Nanobody mutations against the tRNA-binding domain of a phenylalanine--tRNA ligase

The surface covered by this nanobody was a patchwork of strands, loops and a short stretch of helix, with exposed hydrophobic side chains among basic and acidic ones. It belonged to the tRNA-binding domain of the phenylalanine--tRNA ligase beta subunit from Thermotoga maritima.

Target sequence: FNVSGEIITARVIERFDHPASEKLIVCKVDTGKRIYTVITADKTVNEGDYVILALEGATLNNGLKIEPREFKGVISEGMLCSLEELGLEEKSDRVYRFPDPVELGVNVV

Starting nanobody (VHH, 115 residues): QLQLVESGGGLVQAGGSMRLSCAASRNTGFYEYGWHRQAPGKQRELVAKILEQITSYADSVKGRFTISRDNTKNTVYLQMNSLKVEDTAVYYCAAEDEDTDDQYWGQGTQVTVSS

Here is the predicted structure of the unmutated complex.
Amino acid sequence: FNVSGEIITARVIERFDHPASEKLIVCKVDTGKRIYTVITADKTVNEGDYVILALEGATLNNGLKIEPREFKGVISEGMLCSLEELGLEEKSDRVYRFPDPVELGVNVV
Amino acid sequence: QLQLVESGGGLVQAGGSMRLSCAASRNTGFYEYGWHRQAPGKQRELVAKILEQITSYADSVKGRFTISRDNTKNTVYLQMNSLKVEDTAVYYCAAEDEDTDDQYWGQGTQVTVSS
Repeated sequence: FNVSGEIITARVIERFDHPASEKLIVCKVDTGKRIYTVITADKTVNEGDYVILALEGATLNNGLKIEPREFKGVISEGMLCSLEELGLEEKSDRVYRFPDPVELGVNVV
Repeated sequence: QLQLVESGGGLVQAGGSMRLSCAASRNTGFYEYGWHRQAPGKQRELVAKILEQITSYADSVKGRFTISRDNTKNTVYLQMNSLKVEDTAVYYCAAEDEDTDDQYWGQGTQVTVSS
């Protein structure tokens, strides 16, 4: 179990298709202090979802280190996490969504 | 240049399990990986794919197969449970760079399921 860094609660405030990729969507994600642009392959993510955002410098359970990355002209500033990536489930195939609103900007690890 | 090497195939009885591995020759951050299979006399078909944490499966394998990725080992796995004779095929690992659309294929590993 090797999860570290800034991994915090956030809310999706905008969601639109990636202009150059049919596999990706672009989200604007509010942490209470700042709005980040985050790309995800999970097209079920919608505006209003409360999510877990891993920011630059975070390390997830699968060994992935988070850094800003450009994908066909759009810079992704973090990653929306599943419970598997946080080591809280053995398998997940979706971005985690809190069932109820949560305080934004709270470290979850 | 990315190289993909599959392993873990072989002979297994129906109802059994097997795990395939696909080792990548370098770190591939944001790539989509897939397992494809080709049975004798049939077209190659997608079995499972993974991009970040998002997975999808062919209907014929849902609930029996699981794709996963270990970034510390640059390896993608296909866990195959409840195997059936019709799962007999050569299984290929494929990767696509989501920024450039470059595609890479492994050489394949044979899976034979006996009744």

All structures and binding effects described here were computed, and none was measured. Numbering runs sequentially along each chain and follows no antibody scheme. Each mutant was made from the best design so far, the incumbent, and compared with it.

1. D101G, in CDR3, was predicted to destabilize the complex. The binder's Asp101 had formed a salt bridge with target Lys72, which glycine has no side chain to maintain. The mutant could not be placed reliably on the target, so the lost charge pair was a likely cause only. The starting design remained the incumbent.

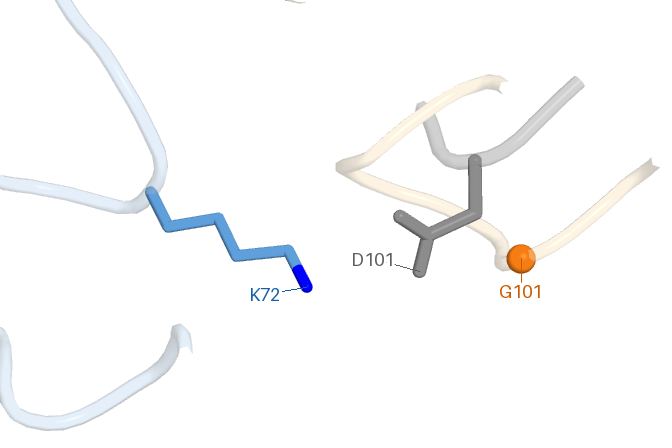
D101G beside target Lys72, with the old side chain in gray, the new one in orange and target residues in blue. Dashes in these pictures mark polar contacts in a single prediction; only those that persist from model to model count as bonds in the text.

2. L51R, in CDR2, gave a less stable predicted complex and was dropped. Leu51 had rested against target Ala41. A long, charged arginine may be a poor partner for that small nonpolar side chain, but no dependable binding geometry emerged to show where it went.

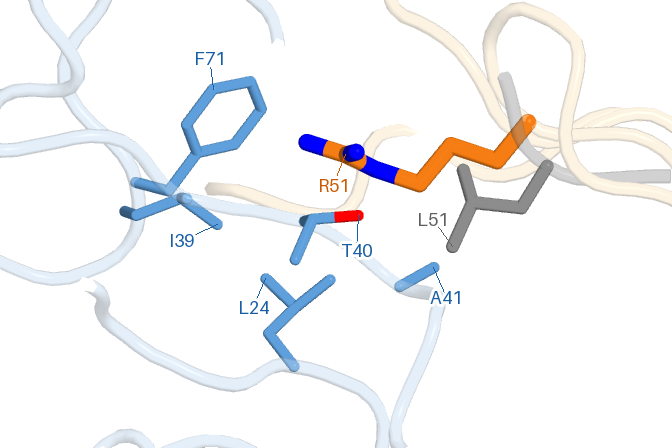
L51R with target Leu24, Ile39, Thr40, Ala41 and Phe71.

3. E98D, in CDR3, left predicted stability about the same. Glu98 had lain against target Lys23 and formed a salt bridge with it. The shorter aspartate still touched Lys23 but exchanged the bridge for hydrogen bonds to target Ser21 and the backbone of Glu22 and Lys23, while approaching the like charge of Glu22. Packing also shifted in CDR1 and CDR2. Gains and losses apparently cancelled, and Glu98 stayed.

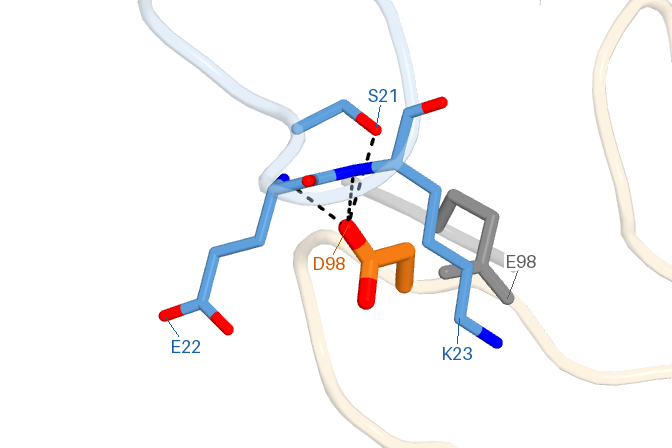
E98D with target Ser21, Glu22 and Lys23, the old binder laid onto the new pose.

4. E52D, in CDR2, made no appreciable difference to the predicted stability of the complex. Aspartate kept the contact with target Met79 but lost the salt bridge that Glu52 had made with target Arg69, and the binder's Gln53 moved off target Ser82. That bridge therefore seemed to contribute little, as is common for charge pairs near solvent. The mutation was not kept.

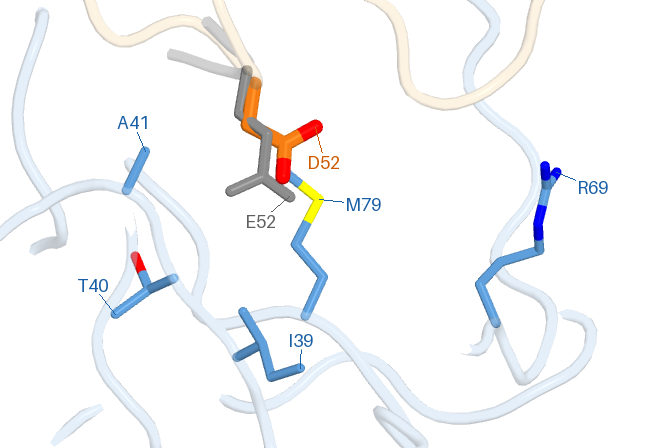
E52D with target Ala41, Arg69 and Met79 among the residues drawn.

5. L51V was predicted to destabilize the complex, so leucine was retained. Valine is also hydrophobic, but it is shorter and branches closer to the backbone, and it may not have reached target Ala41 as leucine had. The mutant's placement was too uncertain to confirm this.

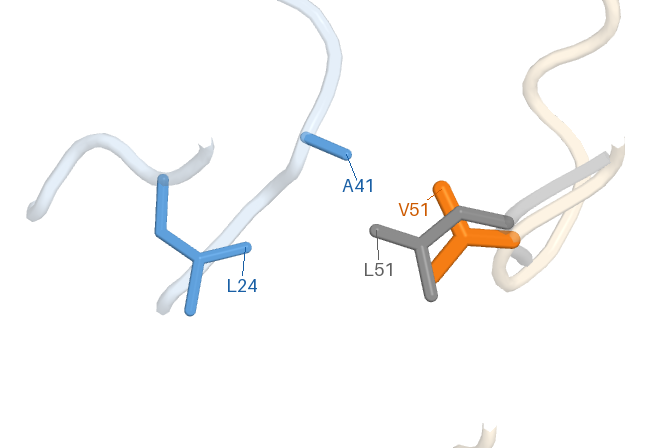
L51V beside target Leu24 and Ala41.

6. G29E, in CDR1, was predicted to be roughly neutral. Gly29 had only grazed target Arg69, whereas the glutamate lay against target Leu64. It formed no salt bridge, and the cost of putting a charge beside a leucine may have offset the added packing. The incumbent kept its glycine.

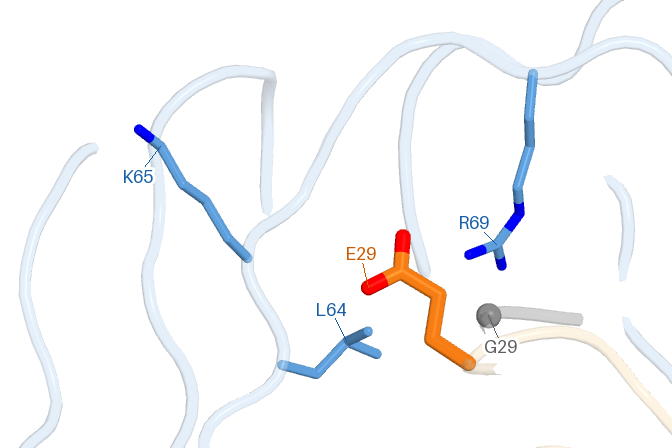
G29E with target Leu64, Lys65 and Arg69.

7. E98Y lowered the predicted stability of the complex and was discarded. Tyrosine could not reproduce the salt bridge from Glu98 to target Lys23, and no trustworthy pose was found. Since aspartate had been tolerated here, either the loss of negative charge or the bulk of the ring could have been responsible.

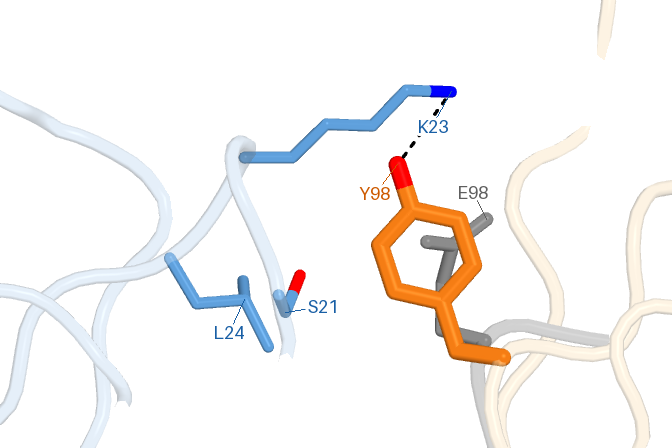
E98Y with target Ser21, Lys23 and Leu24.

8. F30I, in CDR1, neither stabilized nor destabilized the modelled complex to any clear degree. Phe30 had touched target Leu24, Arg69 and Phe71, while isoleucine reached only Phe71. Elsewhere, the binder's Leu51 gained contact with target Lys23 and its Glu52 left target Met79. The contacts did not readily explain why the smaller footprint cost so little. The incumbent was unchanged.

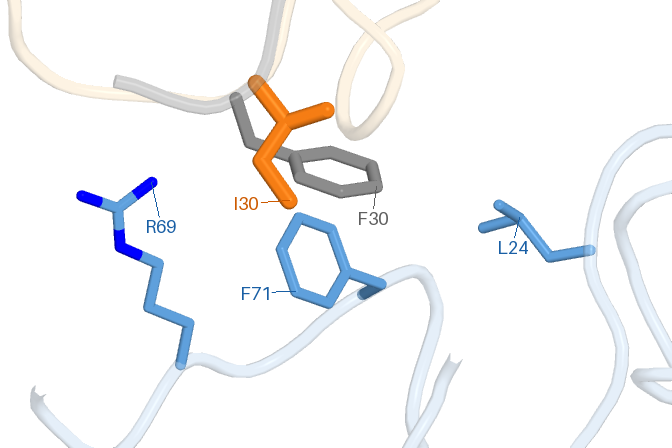
F30I with target Leu24, Arg69 and Phe71.

9. F30Y was predicted to stabilize the complex greatly, and this mutant became the incumbent. The ring stayed against target Arg69 and Phe71 and exchanged Leu24 for Leu64, while the tyrosine formed hydrogen bonds to the target backbone at Lys65 and Glu67. Anchoring an already packed ring through its hydroxyl plausibly explained the gain. The binder's Leu51 and Asp99 also picked up contacts with target Lys23 and Phe71, respectively, although its Gln53 lost a hydrogen bond to the backbone of target Leu80.

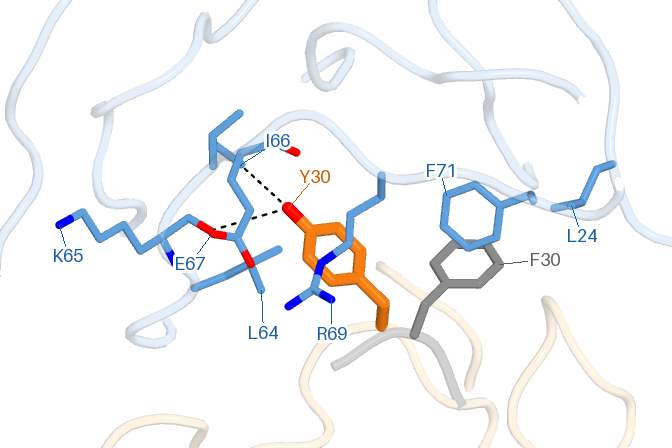
F30Y with target Leu24, the stretch from Leu64 to Glu67, Arg69 and Phe71.

10. I54H, in CDR2 of the new incumbent, sharply destabilized the predicted complex and was rejected. Ile54 had packed against target Ala41 and Asp42. A flat, more polar imidazole may have fitted that spot less well than an aliphatic side chain, though the mutant had no reliable pose to inspect.

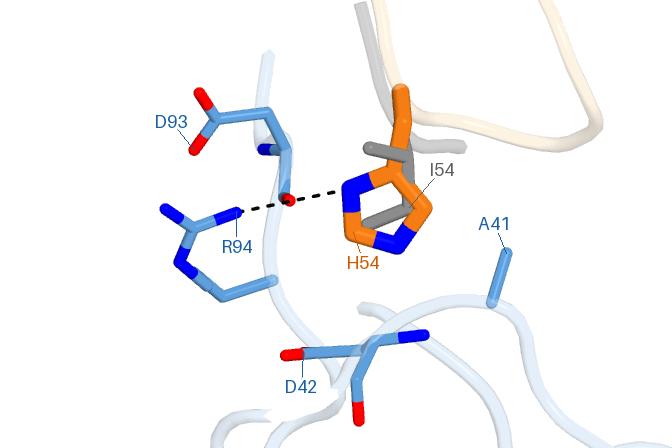
I54H with target Ala41, Asp42, Asp93 and Arg94.

11. Y30S and E98G together were predicted to destabilize the complex severely, and neither was kept. Serine removed the ring that had lain against target Leu64, Arg69 and Phe71 and carried a hydroxyl out to the target backbone. Glycine removed the salt bridge to target Lys23, along with packing on Lys23 and Phe71. The binding mode became uncertain, and the loss could not be divided between the two mutations.

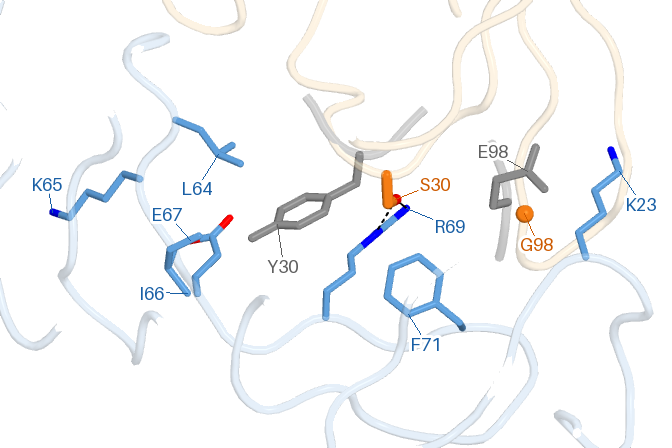
Y30S and E98G with target Lys23, Leu64 to Glu67, Arg69 and Phe71.

12. G29F and Y33V, both in CDR1, were predicted to stabilize the complex and were carried forward together. Where Gly29 had scarcely reached target Leu64, phenylalanine packed against both Leu64 and Met79. Position 33 had no consistent target contact before or after. The binder's Glu52 moved from target Met79 to Ala41, its Gln53 gained a hydrogen bond to target Glu85, and its framework Thr72 touched target Phe1. Meanwhile, Tyr30 lost its hydrogen bonds to the target backbone. Covering the hydrophobic patch was a plausible source of the gain, but this mutant did not separate the two mutations.

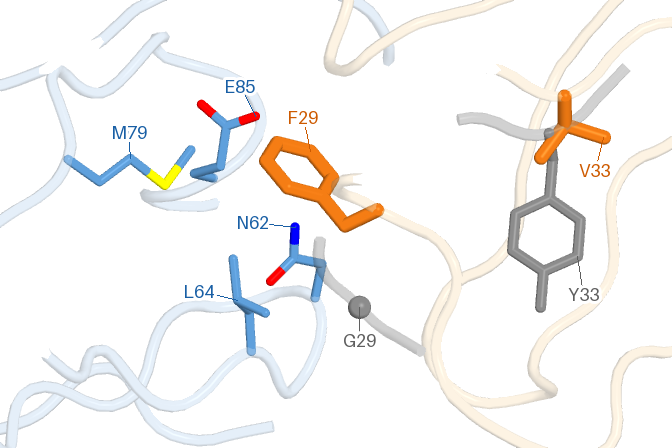
G29F and Y33V with target Asn62, Leu64, Met79 and Glu85.

13. D101G, tried on this incumbent, was again predicted to destabilize the complex. This time the mutant could be placed, and the salt bridge to target Lys72 had given way to a marginal contact. The same outcome in two backgrounds supported a real role for that charge pair in the models, and Asp101 stayed.

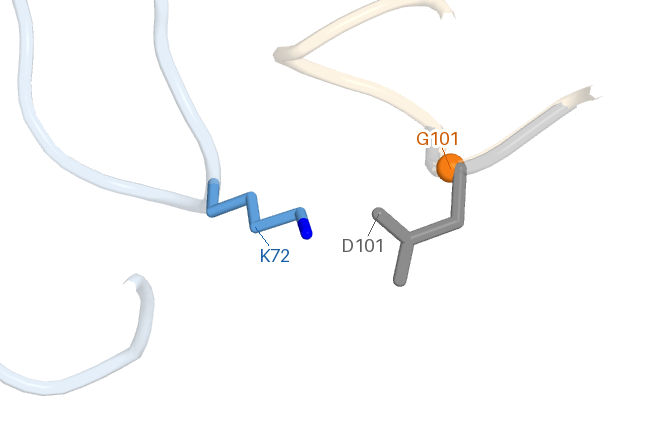
D101G next to target Lys72.

14. Y30F increased the predicted stability of the complex and gave the next incumbent. Phenylalanine kept the tyrosine's contacts with target Leu64, Arg69 and Phe71, and the neighbouring Phe29 now also reached target Glu85. The tyrosine had already lost its backbone hydrogen bonds in mutant 12, so its hydroxyl may have been paying a desolvation cost for nothing in return. The preferred residue at position 30 evidently depended on the rest of the loop.

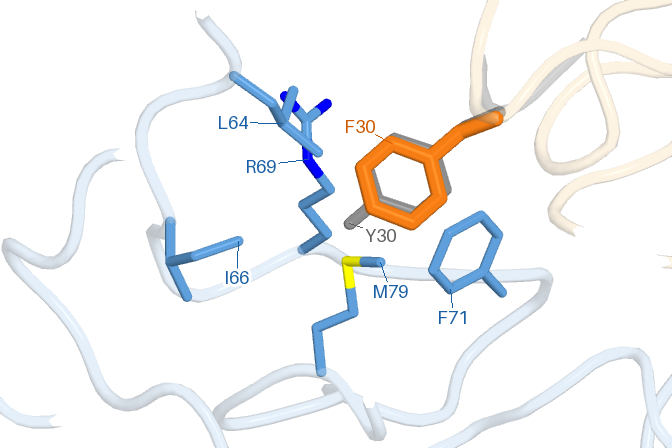
Y30F with target Leu64, Ile66, Arg69, Phe71 and Met79.

15. L51Y brought a large predicted destabilization and was set aside. Leu51 had sat against target Lys23 and Ala41, whereas tyrosine contacted Leu24 and Ala41. The binder's Glu52 lost both its packing on target Ala41 and its hydrogen bond to that residue's backbone, and Phe29 lost contact with target Glu85. The bulky ring seemed to fit only by disturbing other parts of the interface.

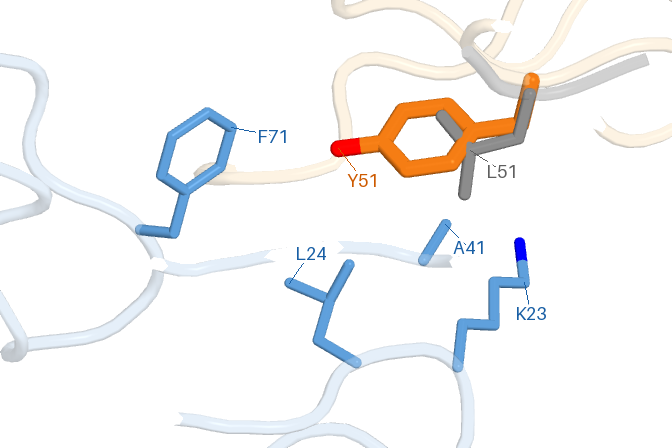
L51Y with target Lys23, Leu24, Ala41 and Phe71.

16. L51M was predicted to destabilize the complex, leaving the incumbent in place. Methionine kept target Ala41 and traded Lys23 for Leu24, with no contacts lost elsewhere. That small change did not fully explain the outcome, although a flexible, unbranched chain may have filled the space less snugly than leucine.

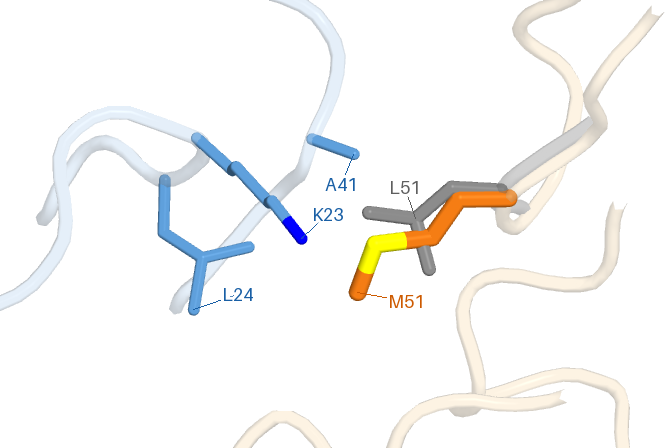
L51M with target Lys23, Leu24 and Ala41.

17. F29V made the predicted complex far less stable and was not adopted. Phe29 had spanned target Leu64, Met79 and Glu85, but valine reached only Leu64. The binder's Gln53 also lost its contact with target Ser82 and its hydrogen bond to Glu85, and framework Asn71 came away from target Asn62. Because Val33 was unchanged, this mutant showed that the large ring at position 29 mattered in its own right.

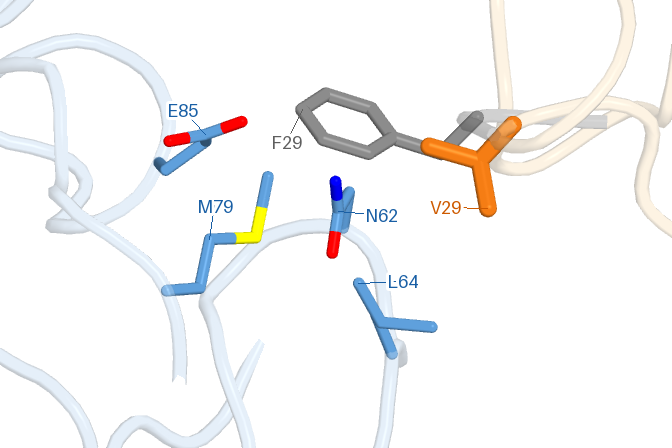
F29V with target Asn62, Leu64, Met79 and Glu85.

18. L51F was predicted to destabilize the complex strongly, and Leu51 stayed. Like tyrosine, phenylalanine kept target Ala41 and shifted from Lys23 to Leu24. The binder's Glu52 no longer packed against Ala41, Phe29 left target Glu85, and Gln53 lost its hydrogen bond to that glutamate. The similar behaviour of both aromatics pointed to ring bulk, more than the tyrosine hydroxyl, as the problem.

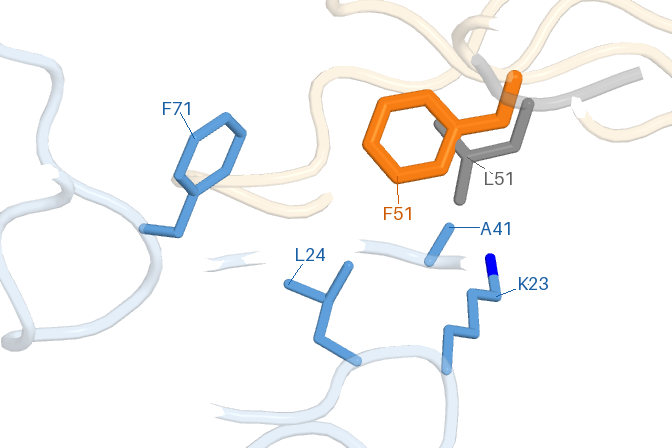
L51F with target Lys23, Leu24, Ala41 and Phe71.

19. Q53D and I54K, both in CDR2, reduced the predicted stability of the complex and were dropped. Gln53 had packed against target Ser82, Glu85 and Asp93 and hydrogen-bonded to Glu85. Aspartate kept the Asp93 contact and formed a hydrogen bond to Ser82, but put its negative charge close to target Glu84 and Glu85. Lys54 only brushed target Ala41, where isoleucine had covered Ala41 and Asp42. Repulsion, lost packing or both could have accounted for the result.

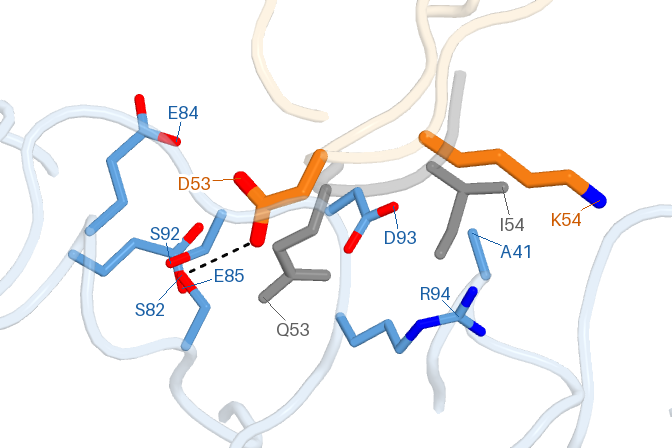
Q53D and I54K with target Ala41, Ser82, Glu84, Glu85 and Ser92 to Arg94.

The best design overall was mutant 14, which had a confidently modelled interface and was predicted to form a far more stable complex than the start. It differed from the start only by G29F and Y33V, since position 30 had gone to tyrosine and back.

Final nanobody: QLQLVESGGGLVQAGGSMRLSCAASRNTFFYEVGWHRQAPGKQRELVAKILEQITSYADSVKGRFTISRDNTKNTVYLQMNSLKVEDTAVYYCAAEDEDTDDQYWGQGTQVTVSS

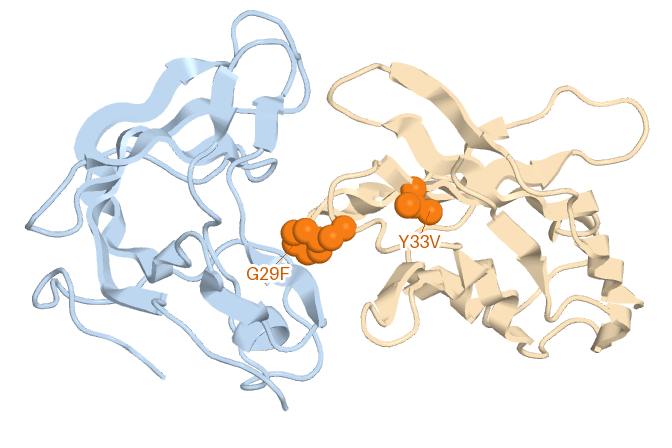
The whole final complex, with the target in pale blue, the binder in pale orange and the side chains that differ from the start as orange spheres.

Against this target, the predictions favored adjacent aromatic rings in CDR1, with Phe29 over target Leu64, Met79 and Glu85, and Phe30 against target Leu64, Arg69 and Phe71. Tyrosine was preferred at position 30 only while it could hydrogen-bond to the target backbone. Val33 accompanied Phe29, but its own contribution was never isolated.

In CDR2, the predictions favored medium-sized aliphatic side chains around target Ala41. Leucine outperformed every replacement tried at position 51, and isoleucine was far preferable to histidine at 54. A neutral hydrogen-bond donor, Gln53, appeared to suit the acidic patch at target Glu85. In CDR3, they favored acidic side chains facing the target's lysines, at position 98 for Lys23 and position 101 for Lys72. The binder's Glu32 and Glu96 also paired with Lys23 but were never varied.

The changes to avoid, by these predictions, were shrinking Phe29, putting an aromatic or otherwise differently shaped residue at 51, and removing the acids at 98 or 101. On the weaker evidence of a double mutant, so was combining an acid at 53 with a lysine at 54.